# Replacements in a minibinder against an Escherichia coli Ig domain-containing protein

Target, an Ig domain-containing protein from Escherichia coli: MDVANSTLSANEPSGDVVADGQQAYTLTLTAVDTDGNPVTGEASRLRFVPQDTNGVTIGTISEIKPGVYSATVSSTRAGNVVVRAFSEQYQLGTLQQTLKFVAGPLDAAHSSITLNPDKPVVGGTVTAIWTVKDAYDNPVTSLTPEAPSLAGAAAVGSTASGWTNNGDGTWTAQITLGSTAGELEVMPKLNGQDAGSKCGKSNRGG

Starting minibinder: SIVLTPAQEERLEALMAAMENGELEDFIEANDGEFTEDQKRVFREDYEMVKRRKAAGLPPFSDAQVEQLAMIMESVD

Here is the predicted structure of the unmutated complex.
Amino acid sequence: MDVANSTLSANEPSGDVVADGQQAYTLTLTAVDTDGNPVTGEASRLRFVPQDTNGVTIGTISEIKPGVYSATVSSTRAGNVVVRAFSEQYQLGTLQQTLKFVAGPLDAAHSSITLNPDKPVVGGTVTAIWTVKDAYDNPVTSLTPEAPSLAGAAAVGSTASGWTNNGDGTWTAQITLGSTAGELEVMPKLNGQDAGSKCGKSNRGG
Amino acid sequence: SIVLTPAQEERLEALMAAMENGELEDFIEANDGEFTEDQKRVFREDYEMVKRRKAAGLPPFSDAQVEQLAMIMESVD
């Protein structure tokens, strides 16, 4: 195989590829010799090797036409996956691709919300920190959530800011409390639906 | 840059229709001996992707799938 004239390419999807273990890129190796002739019959020797194997699945390499080999690449981890081409144990020069995977939809079971303080004084401020993850624990940074809703006795006269996207899967909102002590329930909302809740309890303090 | 003959285009269209209509195995059987095991594996993988794309409300085939299948059709007589 003439590595300098051979190529490794990835399909260019019309949208993002989600790290759900189902959506995939197709990697395609076009293998030629020094005369430009296809190098056939190499499917069992070729490997596509991810730099980091965690969450990455490489499909079976198939020779789709003489000298052209393909396999799917899926992942359950959001981020960039670098995949390199090998023949048995030998890396094929610099033939590689970087494949981007994005987080899937919010998963309530993997997401959480905390309140700081969780026992505020009336008239004070509560910081809500919403840690948003998909079903595979990927941080979710691409949302347009509504401001959190408030419930309970302590919600009377209280207001909430919108969410600040911290860029790491955490989202922050500020709650200014009214003068009524009691339970405070803070509920993130996405597309008009509750996406979690956290209870705190305000008191009249000092 | 894949240029197909009219006969190759007709076979590609028949394959794609078979995938959309859930008739891929009928197509493979009707073309027994025409495709390698590797090529048939690609057809089955692409068919699964067609099903997922339809369920997600996307066009059944991506441009990359069509190009890949055209390469296969160009390679057979």

All structures and effects on binding were computed from predicted interfaces, and none was measured.

Round 1. M71L was predicted to worsen binding compared with the starting design, the first running best. M71, on the binder's helix 4, had rested against target K65, but the leucine variant could not be placed with confidence. Leucine is also hydrophobic, so its shorter, branched shape may have been the difficulty.

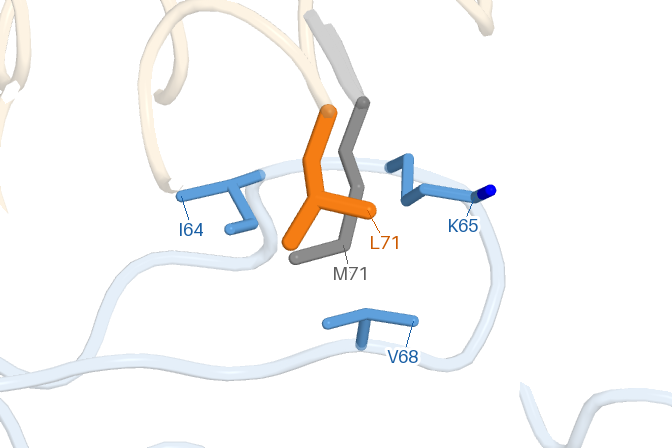
M71L near target I64, K65 and V68, with the old side chain in gray, the new one in orange and target residues in blue. Throughout, dashed lines are the polar contacts of just the one model drawn; the description keeps to bonds found in a majority of the models.

Round 2. With R41K in place, predicted binding was far weaker than for the running best. R41, on binder helix 3, had lain against target T60 and hydrogen-bonded to target S62. Lysine preserved the charge but gave no reliable complex, suggesting that arginine's reach and flat guanidinium group mattered.

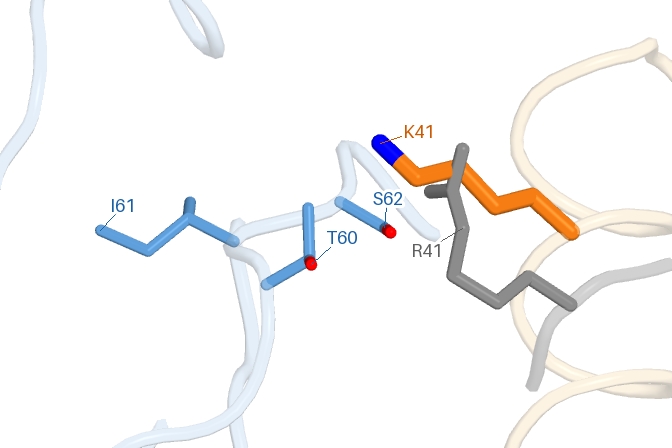
R41K beside target T60, I61 and S62.

Round 3. Q68D was computed to weaken binding sharply. The binder's Q68, on helix 4, had formed a hydrogen bond with target S70, whereas the variant's position on the target was uncertain. Aspartate is shorter, charged and normally unable to donate a hydrogen bond, so it probably could not reproduce the amide's interaction.

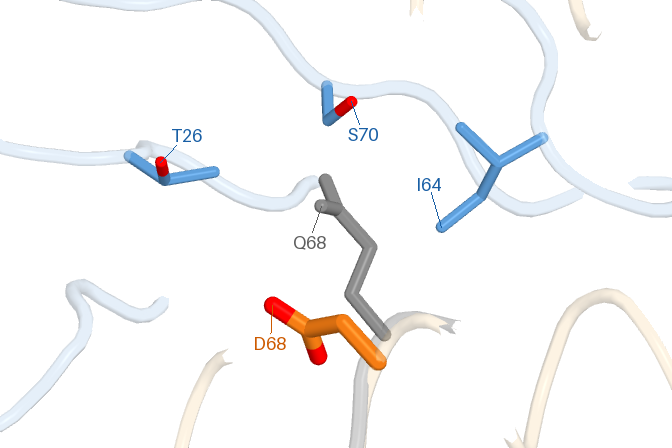
Q68D laid onto the earlier design's pose, with target T26, I64 and S70.

Round 4. Relative to the running best, S75M made a much poorer predicted binder. The small serine near the end of binder helix 4 had sat against target K65. No dependable binding mode emerged with methionine, perhaps because there was little room for a long side chain.

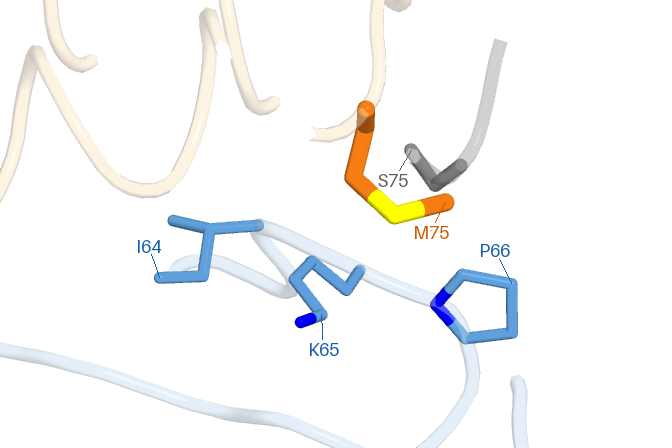
S75M near target I64, K65 and P66.

Round 5. Predicted affinity after E45K stood below that of the running best. E45, on binder helix 3, had only grazed target T72, yet reversing its charge left the complex poorly defined. So faint a contact did not explain the loss.

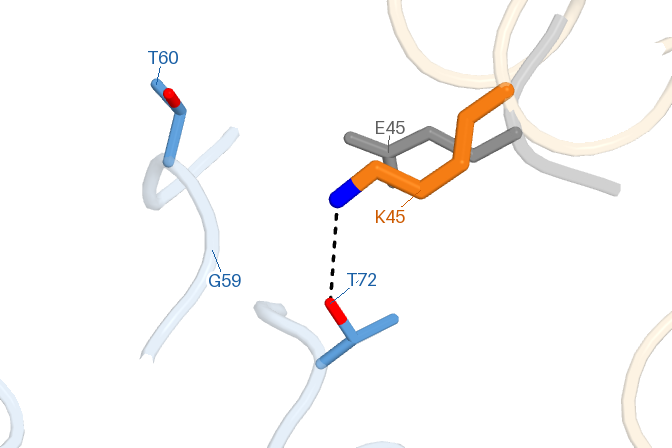
E45K near target G59, T60 and T72.

Round 6. The replacement E74Y was classed as strongly affinity-reducing in the prediction. E74, on binder helix 4, had formed a salt bridge with target K65. Tyrosine exchanged the negative charge for a bulky ring, and either change could explain why the variant found no convincing placement.

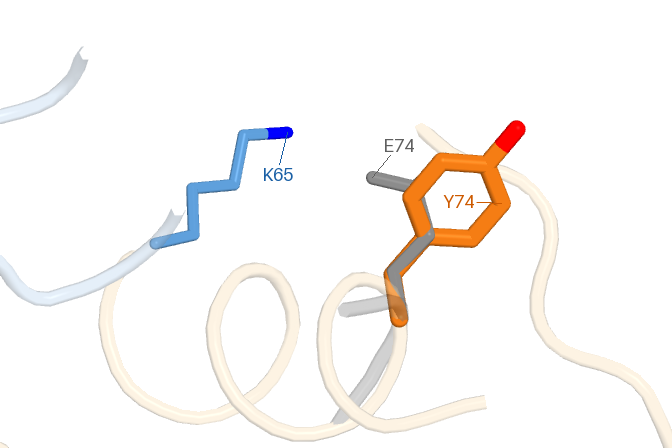
E74Y laid onto the earlier design's pose, with target K65.

Round 7. A64H improved predicted binding and became the running best. On binder helix 4, alanine had touched only target N11; histidine kept that contact and also reached target T26. The binder's M71 gained a contact with target I64 as well. The larger, polar ring plausibly covered a polar patch that a methyl group could not span.

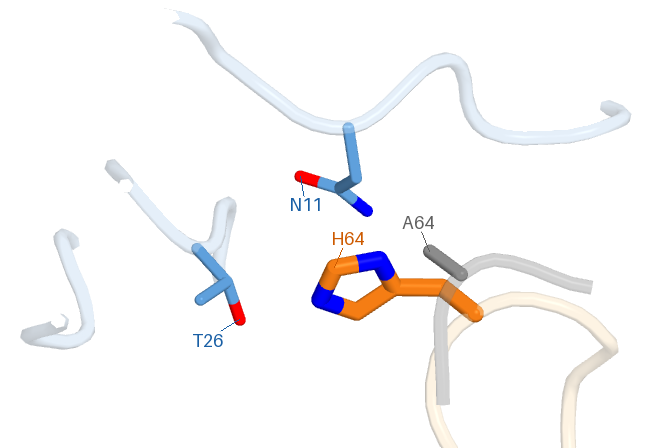
A64H beside target N11 and T26.

Round 8. With I72V added to the A64H design, modelled binding was weaker than for the running best. Valine on binder helix 4 still met target I64, as isoleucine had, but the binder's Q39 lost its packing against that same residue. Removing a single carbon may have loosened the fit around this hydrophobic side chain.

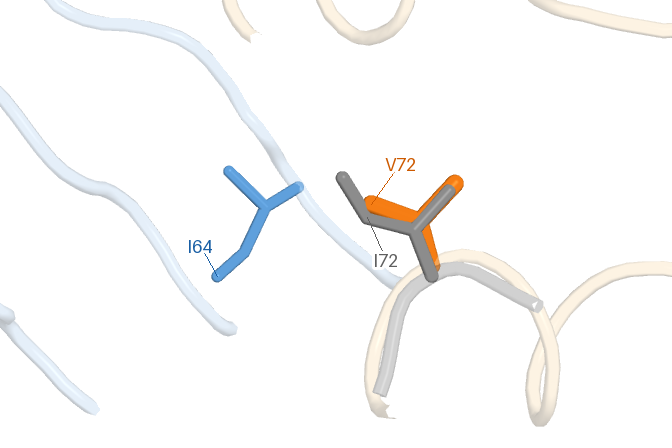
I72V beside target I64.

Round 9. L58Q was predicted to strengthen binding and was carried forward with A64H. Neither leucine nor glutamine in this binder loop made lasting contact with the target, so the contacts offered no explanation. A polar side chain may simply have suited the loop better.

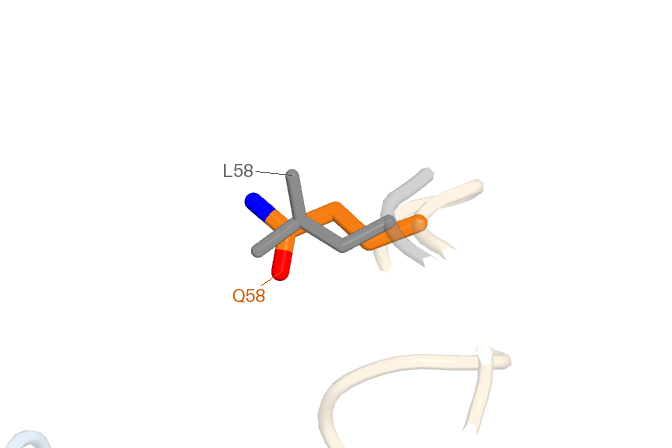
L58Q, with no target residue close enough to be drawn.

Round 10. Relative to the running best, R41V produced a far poorer binder in the model. Short, nonpolar valine could not supply arginine's hydrogen bond to target S62 and was unlikely to match its contact with target T60. As with lysine, no trustworthy complex resulted, which pointed to a need for arginine itself.

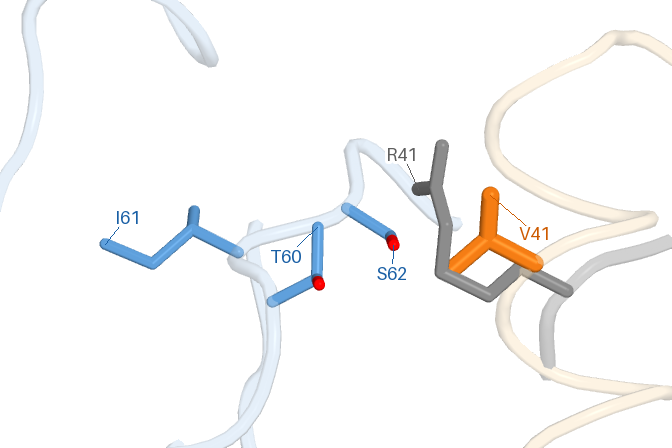
R41V beside target T60, I61 and S62.

Round 11. Computed affinity after Q68I fell far below that of the running best. The binder's new isoleucine leaned against target I64, but the hydrogen bond to target S70 was gone. Together with Q68D, this suggested that neither a short acid nor a hydrophobic contact could stand in for the glutamine amide.

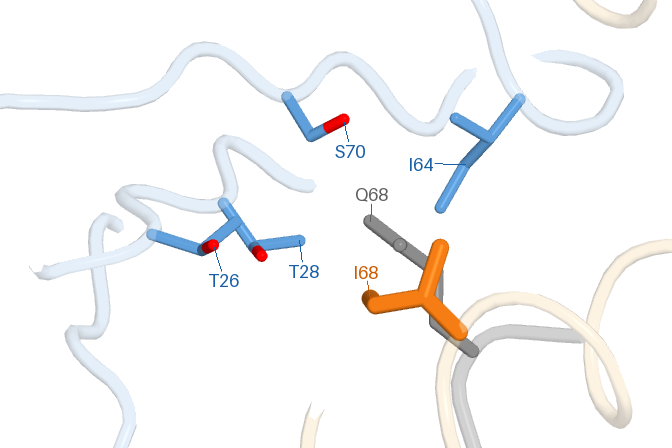
Q68I among target T26, T28, I64 and S70.

Round 12. D38A counted as a replacement that greatly reduced predicted affinity. D38, on binder helix 3, had nestled against target S62 and E63 and hydrogen-bonded to the E63 backbone. The alanine variant had no well-defined pose, consistent with the carboxylate anchoring the helix to this target strand.

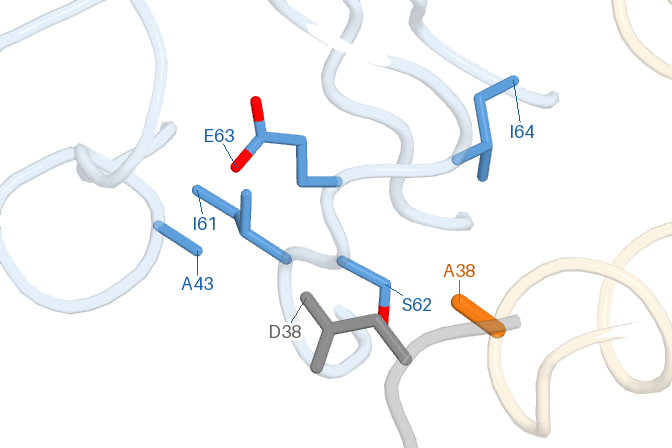
D38A near target S62, E63 and I64.

Round 13. E74Q was predicted to bind less well than the running best. At this stage the binder's E74 only brushed target K65, and glutamine did the same, so the contacts alone did not account for the decline. Since glutamine and tyrosine both removed the charge, attraction to the lysine may have helped even without a close salt bridge.

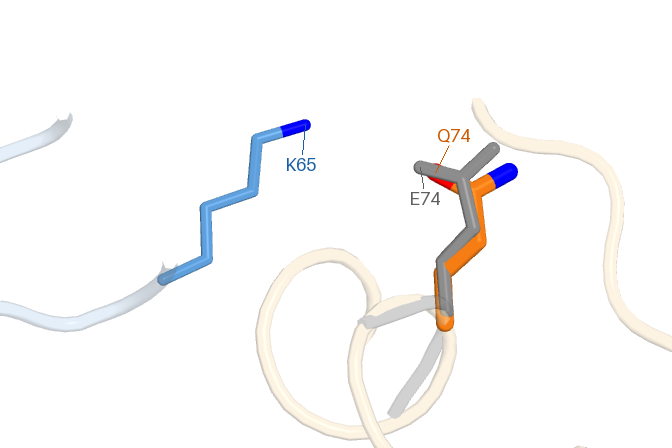
E74Q beside target K65.

Round 14. With I72R in place, binding was expected to be much weaker than for the running best. A long, charged side chain replaced the binder isoleucine that had pressed against target I64, and the complex could no longer be modelled confidently. Taken with I72V, this implied that both size and nonpolar character mattered here.

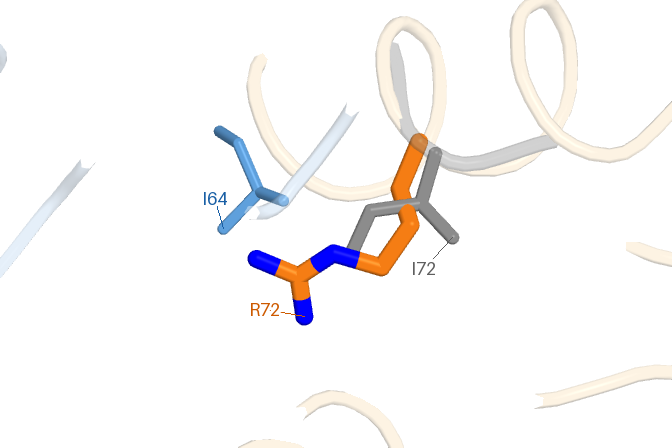
I72R laid onto the earlier design's pose, with target I64.

Round 15. In the calculations, D46N strengthened binding, and it joined A64H+L58Q in the running best. Neither aspartate nor asparagine at this position on binder helix 3 touched the target consistently. However, the binder's V42 recovered a contact with target I64 that had been present in the starting design. Removing the charge may have helped indirectly, by letting the helix settle against the target.

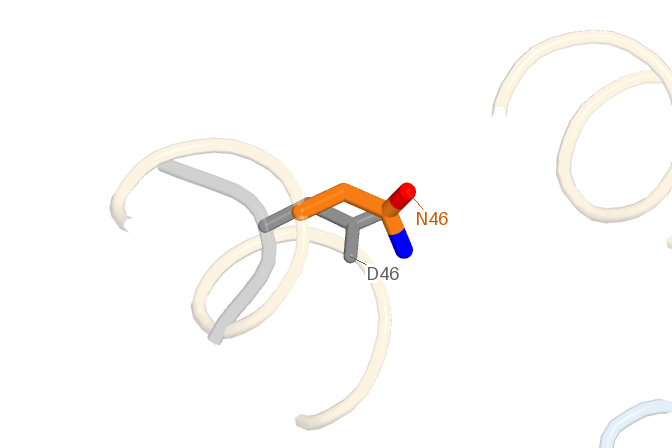
D46N, with no target residue near enough to be drawn.

Round 16. Relative to the running best, E34V gave an essentially equivalent predicted binder and was not kept. This binder loop position made no persistent target contact with either side chain, which probably explained its tolerance of a change from acidic to hydrophobic.

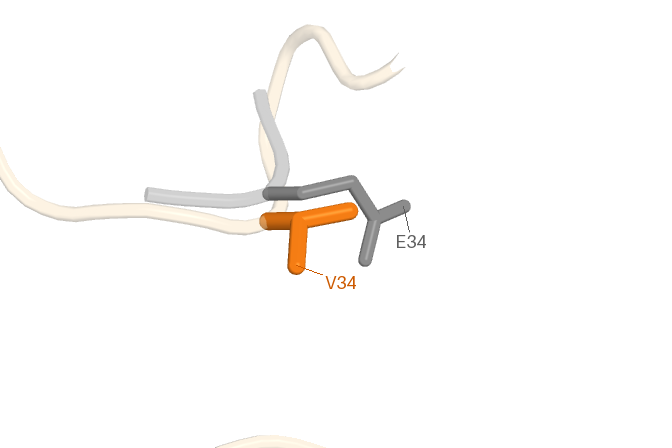
E34V, with no target residue within drawing range.

Round 17. Predicted affinity after M19I stayed about level with that of the running best, so methionine was retained. On binder helix 1, neither residue engaged the target steadily, and exchanging one hydrophobic side chain for another appeared to matter little.

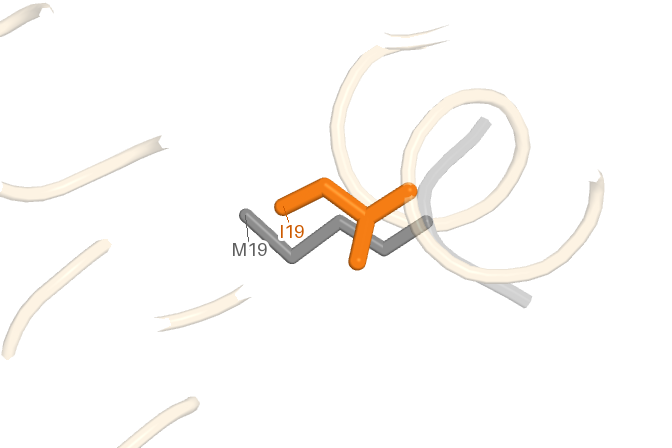
M19I, with no target residue close enough to be shown.

Round 18. The prediction classed D38N as severely affinity-reducing, and the running best stood. Asparagine is nearly the size of aspartate, yet it yielded no credible complex in place of the binder's contacts with target S62 and E63. With D38A, this suggested that shape was insufficient and that the charged carboxylate was needed, probably as a strong acceptor for the backbone NH of target E63.

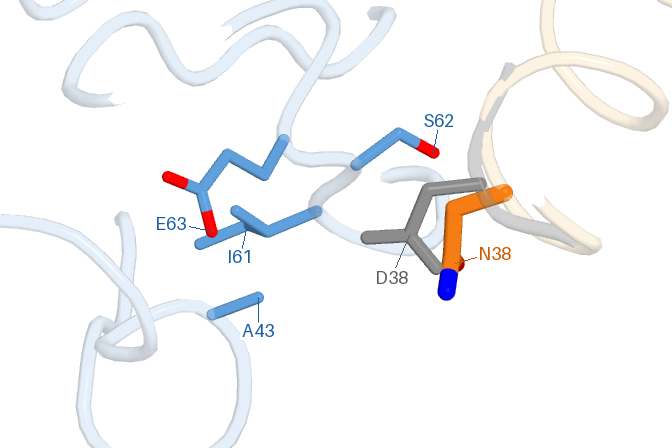
D38N laid onto the earlier design's pose, with target I61, S62 and E63.

The best design overall carried D46N+L58Q+A64H. It had a confidently modelled interface and was predicted to bind far better than the starting design.

Final minibinder: SIVLTPAQEERLEALMAAMENGELEDFIEANDGEFTEDQKRVFRENYEMVKRRKAAGQPPFSDHQVEQLAMIMESVD

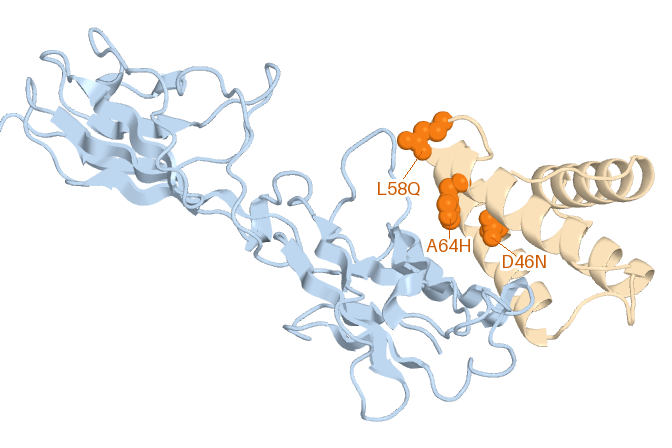
The whole final complex, with the target in pale blue, the binder in pale orange and the side chains that differ from the start as orange spheres.

The predictions favored a binder whose helices 3 and 4 gathered around target I64, with closely matched polar groups on either side. Binder Q39, V42, M71 and I72 all packed against that isoleucine, and Q39 also hydrogen-bonded to its backbone. Methionine was preferred to leucine at binder position 71, and isoleucine to valine or arginine at 72. Q39 and V42 were never replaced, nor was binder R52, which hydrogen-bonded to target Q22 in the final model.

Among the polar binder positions, the models favored aspartate at 38 for the backbone of target E63, arginine at 41 for target T60 and S62, and glutamine at 68 for target S70. Target K65 was best served by a glutamate at binder position 74 and a small serine at 75. Histidine at binder position 64 extended the interface across target N11 and T26, while the neutral amides N46 and Q58 were favored without steady target contact of their own.

The changes to avoid, by these predictions, were shortening the hydrophobic side chains around target I64, adding bulk beside target K65, reversing the charge of binder E45, and altering the tested hydrogen-bonding or salt-bridging residues, even by replacements as conservative as D38N, R41K or E74Q.